The target is a PhnB-like domain-containing protein.

Target sequence: MAIDVYINFNGNCREAVEFYADVFGTEKPQFMTFKDAPPNPEYPLPEEANDLIMHTRLMINGSTVMFSDVFPGSPFIQGNNISLTVVHEDQATIQSYFNKLKEGGKVGMELQETFWSKCYGSVRDQYGVEWQLSQGTGAE

Starting nanobody, numbered sequentially along the chain: EVQLVESGGGQVETGGSLRLSCQASGSLSDLFFVAWFRQRPGKEREFVATIYTFNGKITYGSSVKGRFTISRDNAKSTVYLQMNSLKPEDTAVYYCYAKSEFGKSWGQGTQVTVSS

Computed backbone of the complex, before any changes:
């Protein structure tokens, strides 16, 4: 049994997920839009929601990560207090992920040796998601 | 494409209960959702209930809310519709419906008849 990650976006989920698929080299994402939901005349779908992503997922570094857009008009606030941590033994892999994630983003800590990892860095990517990249075996 | 097979239909008196089953040919996790629709005599097909596979969210049509319960058993690749407090207006062919990235599928339907 595991906790799964679910990340919400405010209208740009498709672009963000395509970016992550490229960063992490995943299989092509499969998108369910709000228009794909079972038709129900009692809950008409506003046009601005038609192409928004109701659900998609990627396998990132061996874990399922799920994504969606919030429904139009929903409150949306991105904080900085939760990060996704990628742990990988291979330094080149950590370097590749970090360098791609930082494109258009804001680096918190450049890749460097720390007391817990030979190669560690942190970044908030161009879509506002916080990442930590750490070389290791997952025993830390 | 996923195949869907409904079962559990039949005849019941007003106030009675029935449980419908929809068995999918593959894992439910490969589907976006499984839903029930029904077609009453002389009417167009109408939404009854849905369960989304990725988060378990459930939505009901207003005419069945509080009386019908949708549920799933992932190990059996089966979605259920528990129909309680049945009324003659619930008489219909009930269809299971699912969608994935590869397309949509309907079951063959199962008849529910509620007598006065």
């Amino acid at each position: 049994m595991a906790i799964d990650v679910y990340i919400n976006f405010n209208g740009n989920c498709r672009e963000a997920v395509e970016f992550y698929a490229d960063v992490f080299g995943t299989e092509k994402p499969q998108f369910m839009t709000f228009k794909d939901a079972p038709p129900n005349p009692e809950y008409p779908l506003p046009e601005e929601a038609n192409d928004l992503i109701m659900h998609t997922r990627l396998m990132i570094n061996g874990s399922t990560v799920m994504f969606s857009d919030v429904f139009p008009g929903s409150p949306f606030i991105q904080g900085n207090n939760i990060s996704l941590t990628v742990v990988h033994e291979d330094q080149a892999t950590i370097q590749s992920y970090f360098n791609k994630l930082k494109e258009g983003g804001k680096v918190g800590m450049e890749l460097q040796e720390t007391f817990w990892s030979k190669c560690y860095g942190s970044v908030r990517d161009q879509y506002g998601v916080e990442w930590q990249l750490s070389q290791g075996t997952g025993a830390e | 494409e996923v195949q869907l097979v409904e079962s559990g239909g039949g005849q019941v008196e007003t106030g009675g209960s029935l449980r419908l089953s929809c068995q999918a040919s593959g894992s439910l996790s490969d589907l976006f959702f499984v839903a029930w629709f029904r077609q009453r005599p002389g009417k167009e097909r109408e939404f009854v209930a849905t369960i989304y596979t990725f988060n378990g969210k459930i939505t009901y049509g207003s005419s069945v809310k509080g009386r019908f319960t949708i549920s799933r058993d992932n190990a059996k690749s089966t979605v259920y519709l528990q129909m309680n407090s049945l009324k003659p207006e619930d008489t219909a062919v009930y269809y299971c419906y699912a969608k994935s990235e590869f397309g949509k599928s309907w079951g063959q339907g199962t008849q529910v008849t509620v007598s006065s």

Every structure and binding outcome here is a computed prediction, not a measurement.

## Y52N

Q: Is Y52N expected to enhance or reduce affinity?

A: To reduce it sharply. Tyr52 in CDR2 rests against the target's Met32, Ala37, Pro38 and Met54. Small, polar asparagine probably cannot cover this greasy patch, and the variant cannot be placed reliably on the target.

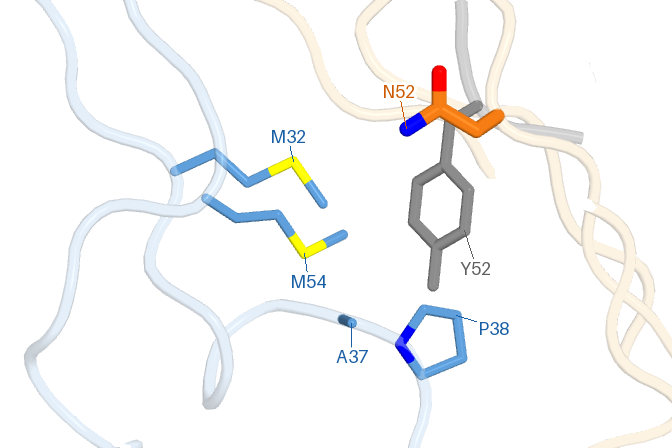
Y52N beside the target's Met32, Ala37, Pro38 and Met54, with the old side chain gray, the new one orange and target residues blue. Throughout, dashed lines are the polar contacts of just the one model drawn; the text follows the consensus of the predictions, so the two can differ.

## F32L and F33L

Q: Does the F32L/F33L variant outperform the starting design?

A: No, it is predicted to fall far behind. Both CDR1 rings touch the target's Met32, and Phe33 also reaches Ala37 and Pro38. With two leucines, the binding arrangement becomes uncertain, and neither mutation can be blamed individually.

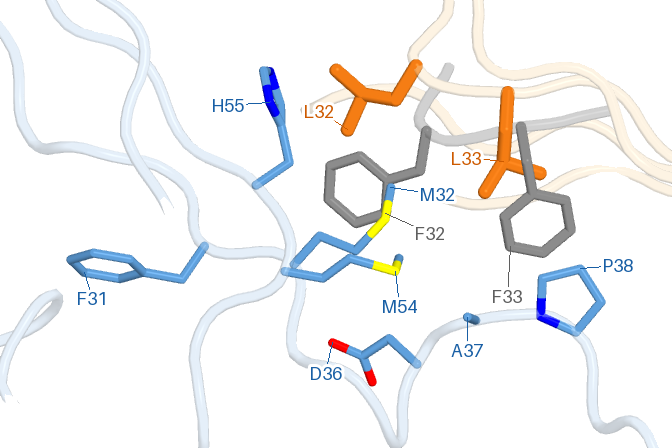
F32L and F33L near the target's Met32, Ala37 and Pro38.

## K99V

Q: Which way does predicted affinity move with K99V?

A: Steeply downward. Lys99 in CDR3 forms a salt bridge with the target's Asp36, while the valine variant yields no dependable complex. Valine gives up both charge and reach, so this alone cannot show which matters.

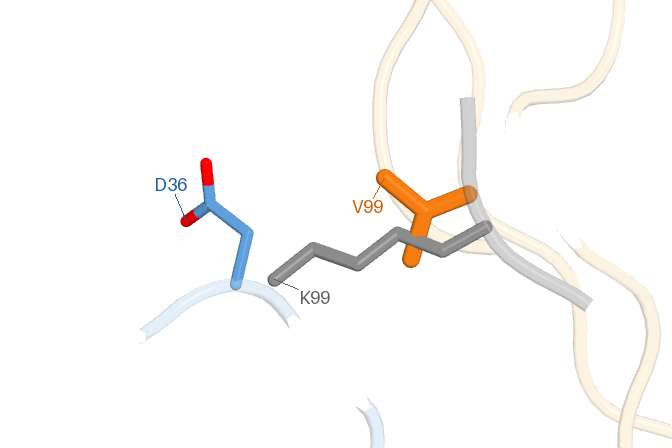
K99V beside the target's Asp36.

## K99F

Q: Should K99F strengthen or weaken binding?

A: It is predicted to strengthen it. Phe99 gives up the salt bridge but contacts the target's Gln30, Phe31, Met32 and Asp36, suggesting that reach and surface matter more than charge. The binder's Phe32 also gains His55 and Arg57, though Tyr52 and Phe54 shed some contacts. This becomes the working design.

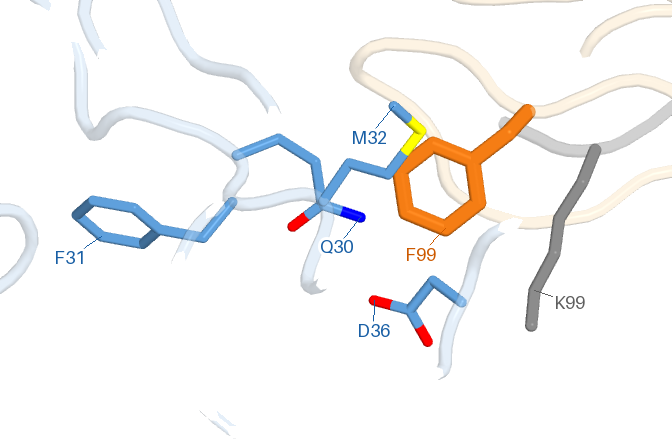
K99F with the target's Gln30, Phe31, Met32 and Asp36.

## F33I

Q: Does the F33I variant outperform the working design?

A: No, it underperforms in the prediction. Ile33 touches the target's Met32 and Pro38 just as Phe33 does, so the contacts don't explain the drop. A flat ring may simply fit better.

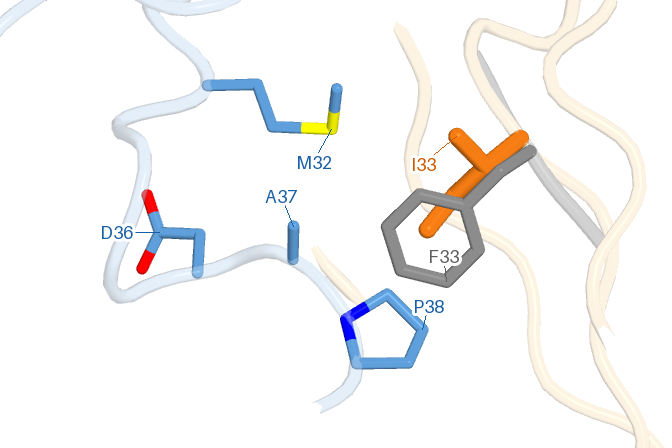
F33I near the target's Met32 and Pro38.

## F32I

Q: Where does F32I take the predicted affinity?

A: Far downward. Ile32 keeps the target's Met32 and His55 but loses Arg57, as does the backbone of the binder's Ser29. A new hydrogen bond from the binder's Tyr97 to Asp36 does not compensate. Isoleucine seems too short to span the site.

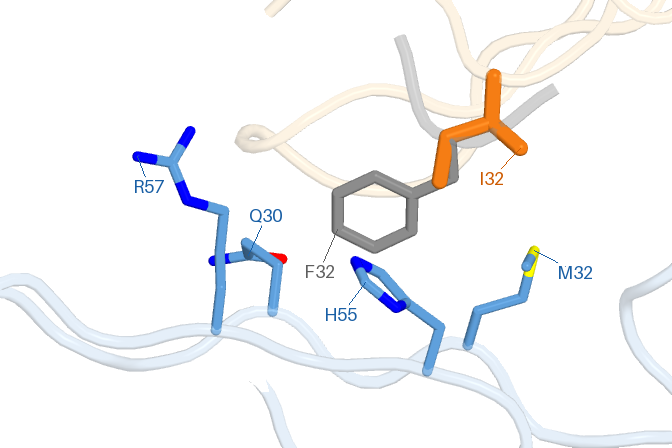
F32I with the target's Met32, His55 and Arg57.

## Y97H

Q: Is Y97H expected to raise or lower affinity?

A: To raise it. Tyr97 in CDR3 only grazes the target's Asp36, and histidine makes no lasting target contact, so the benefit is probably indirect. Elsewhere, the binder's Lys104 gains Asp36 and its Phe47 gains Pro41. Y97H joins K99F in the working design.

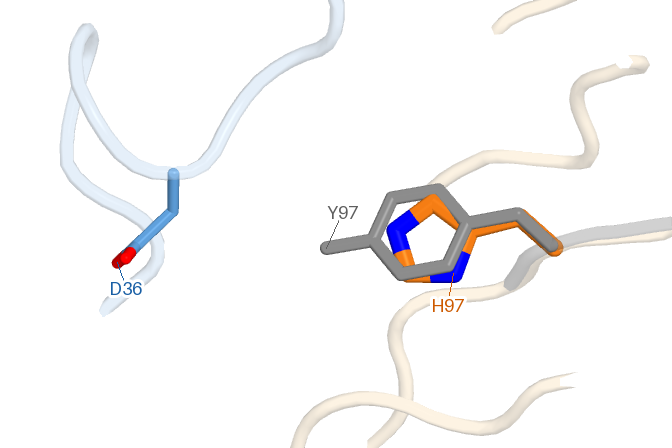
Y97H near the target's Asp36.

## F32I alongside His97

Q: Does F32I beat the updated working design?

A: No, its predicted binding is again far weaker. Position 32 loses the target's Arg57, and so do the backbones of the binder's Ser29 and Asp30. The repeat suggests that the ring helps hold CDR1 against this arginine.

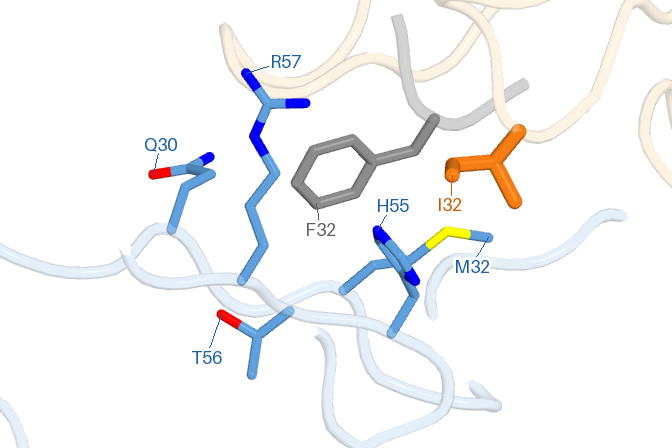
F32I among the target's Met32, His55, Thr56 and Arg57.

## S29Q

Q: Which direction does predicted affinity move with S29Q?

A: It stays about level. Ser29 in CDR1 makes a backbone hydrogen bond to the target's Arg57, which Gln29 only brushes. That bond alone appears dispensable. The working design keeps serine.

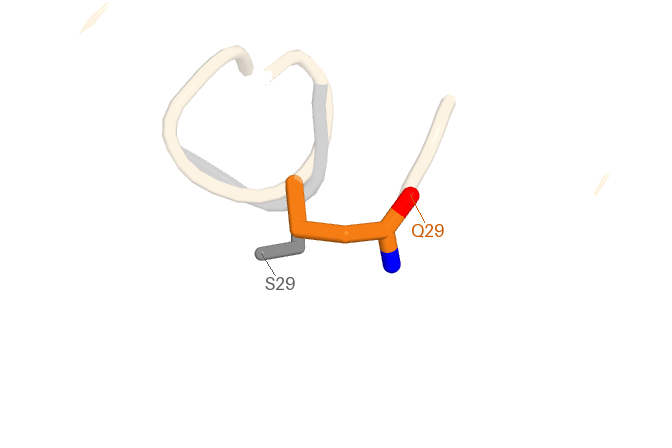
S29Q, with no target residue close enough to be drawn.

## F54H

Q: Is F54H expected to help or hurt binding?

A: To hurt it greatly. Phe54 in CDR2 lies against the target's Met32 and His55. Histidine keeps His55 and trades Met32 for Tyr6 and Met66, but its smaller, more polar ring may suit these largely hydrophobic neighbors poorly.

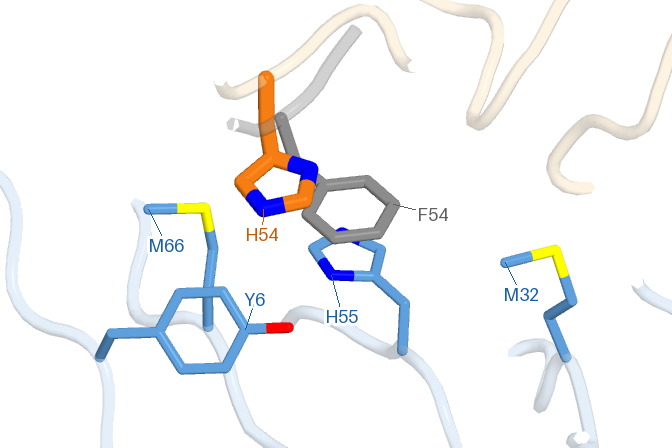
F54H with the target's Tyr6, Met32, His55 and Met66.

## F32D

Q: Does the F32D variant outdo the working design?

A: No, it is predicted to do far worse. Aspartate might seem a natural partner for the target's Arg57, but it loses both that residue and His55, keeping only Met32. The binder's Lys104 also loses its salt bridge to Asp36. Charge appears no substitute for a broad ring.

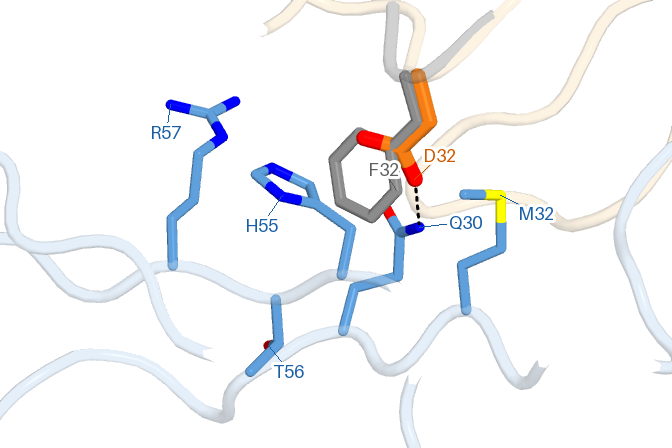
F32D near the target's Met32, His55 and Arg57.

## Y52I

Q: How does modelled affinity shift with Y52I?

A: Sharply downward. Tyr52 contacts the target's Met32 and Met54, whereas isoleucine scarcely reaches Met54. Together with Y52N, this suggests that the position needs tyrosine's size or shape, and that hydrophobicity alone is insufficient.

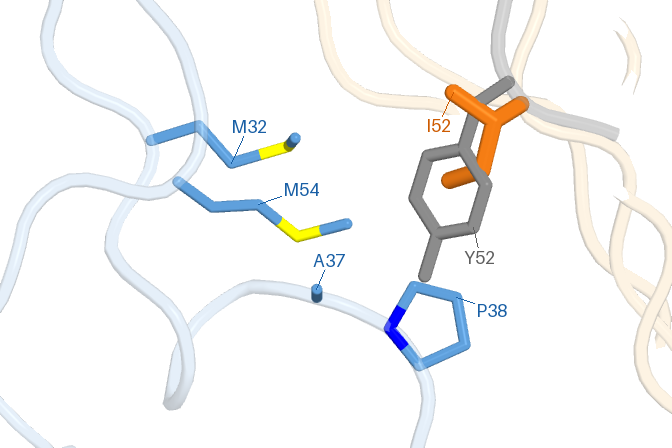
Y52I near the target's Met32 and Met54.

## F32Q and F54Y

Q: Are F32Q and F54Y together expected to enhance or reduce affinity?

A: To reduce it substantially. Gln32 hydrogen-bonds to the target's Gln30 but loses Arg57, while Tyr54 keeps Phe54's partners, Met32 and His55. The binder's Phe99 also loses Gln30 and Phe31. This echoes earlier losses at position 32, though the two mutations' effects cannot be separated.

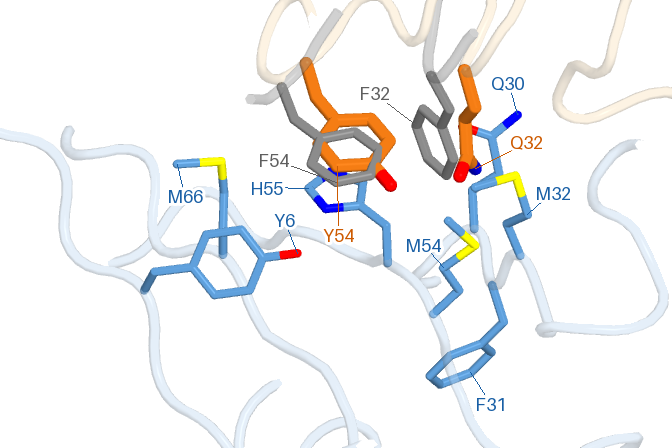
F32Q and F54Y near the target's Gln30, Met32 and His55.

## E101Y

Q: Does the E101Y variant outperform the working design?

A: No, it trails badly in the prediction. Glu101 in CDR3 just skims the target's Gln30. Tyrosine leans on Arg57 and hydrogen-bonds to it, but the binder's Phe32 and Asp30 lose that same arginine. The new contact seems to displace more valuable ones.

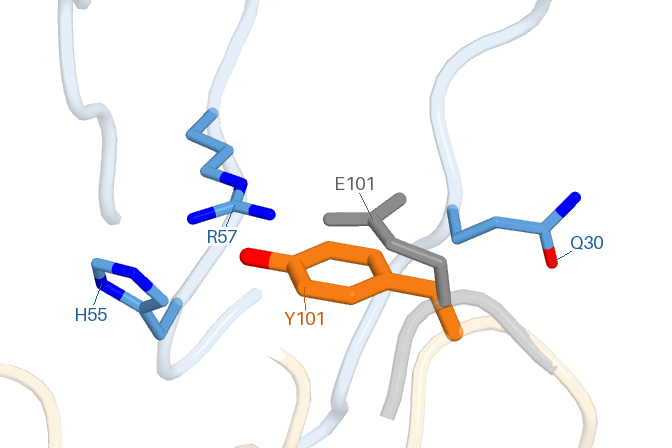
E101Y with the target's Gln30, His55 and Arg57.

## F32W and F54Y

Q: Which way does predicted affinity go with F32W and F54Y?

A: Upward. Trp32 keeps the target's Met32, His55 and Arg57 and adds Gln30 and Thr56, although the binder's Asp30 loses its bond to Arg57. Tyr54 keeps His55 and trades Met32 for Tyr6. With Tyr54 present, tryptophan far outperforms glutamine, probably through its broad ring, but neither mutation is tested alone. Both are carried forward.

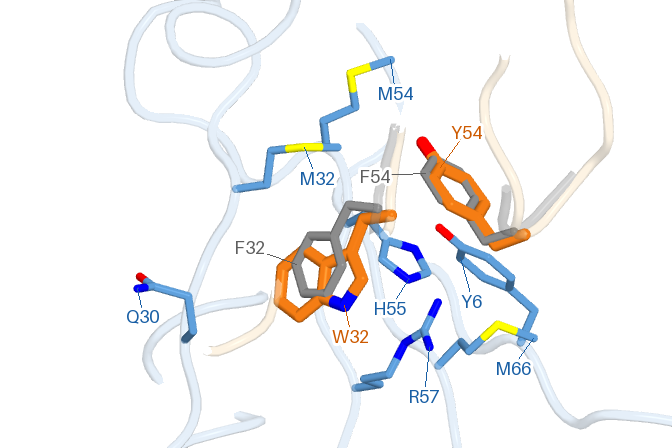
F32W and F54Y among the target's Tyr6, Gln30, Met32, His55 and Arg57.

## What the target wants

The best design combines F32W, F54Y, Y97H and K99F, and is predicted to bind far better than the start.

Final sequence: EVQLVESGGGQVETGGSLRLSCQASGSLSDLWFVAWFRQRPGKEREFVATIYTYNGKITYGSSVKGRFTISRDNAKSTVYLQMNSLKPEDTAVYYCHAFSEFGKSWGQGTQVTVSS

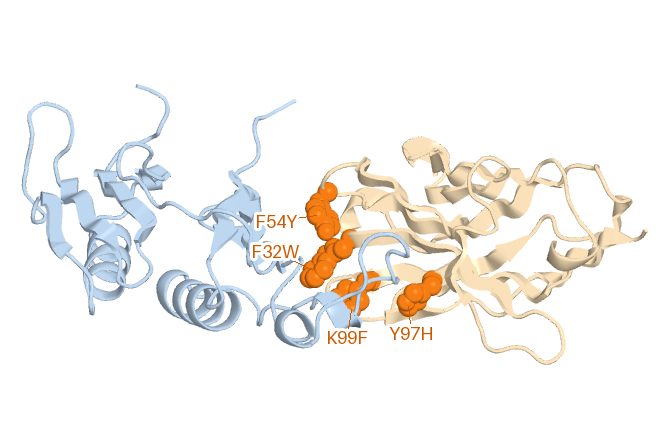
The final complex, with the target pale blue, the binder pale orange and the changed side chains as orange spheres.

The predictions favor aromatic side chains around the target's Met32 and His55. Binder position 32 does best with a large ring that also reaches Arg57. Positions 33 and 99 favor phenylalanine, and position 52 favors tyrosine against the target's Met54. Position 54 takes phenylalanine or, alongside Trp32, tyrosine. Histidine is preferred to tyrosine at 97, apparently indirectly.

Around this core, the binder's framework residues Phe37 and Phe47 cover the target's Pro38 and Pro39, while its Lys65 and Lys104 pair with Glu42 and Asp36, although none of these is tested by mutation.

The predictions argue against shrinking the core rings to aliphatic or small polar side chains, and against adding a ring at 101 that competes with CDR1 for Arg57.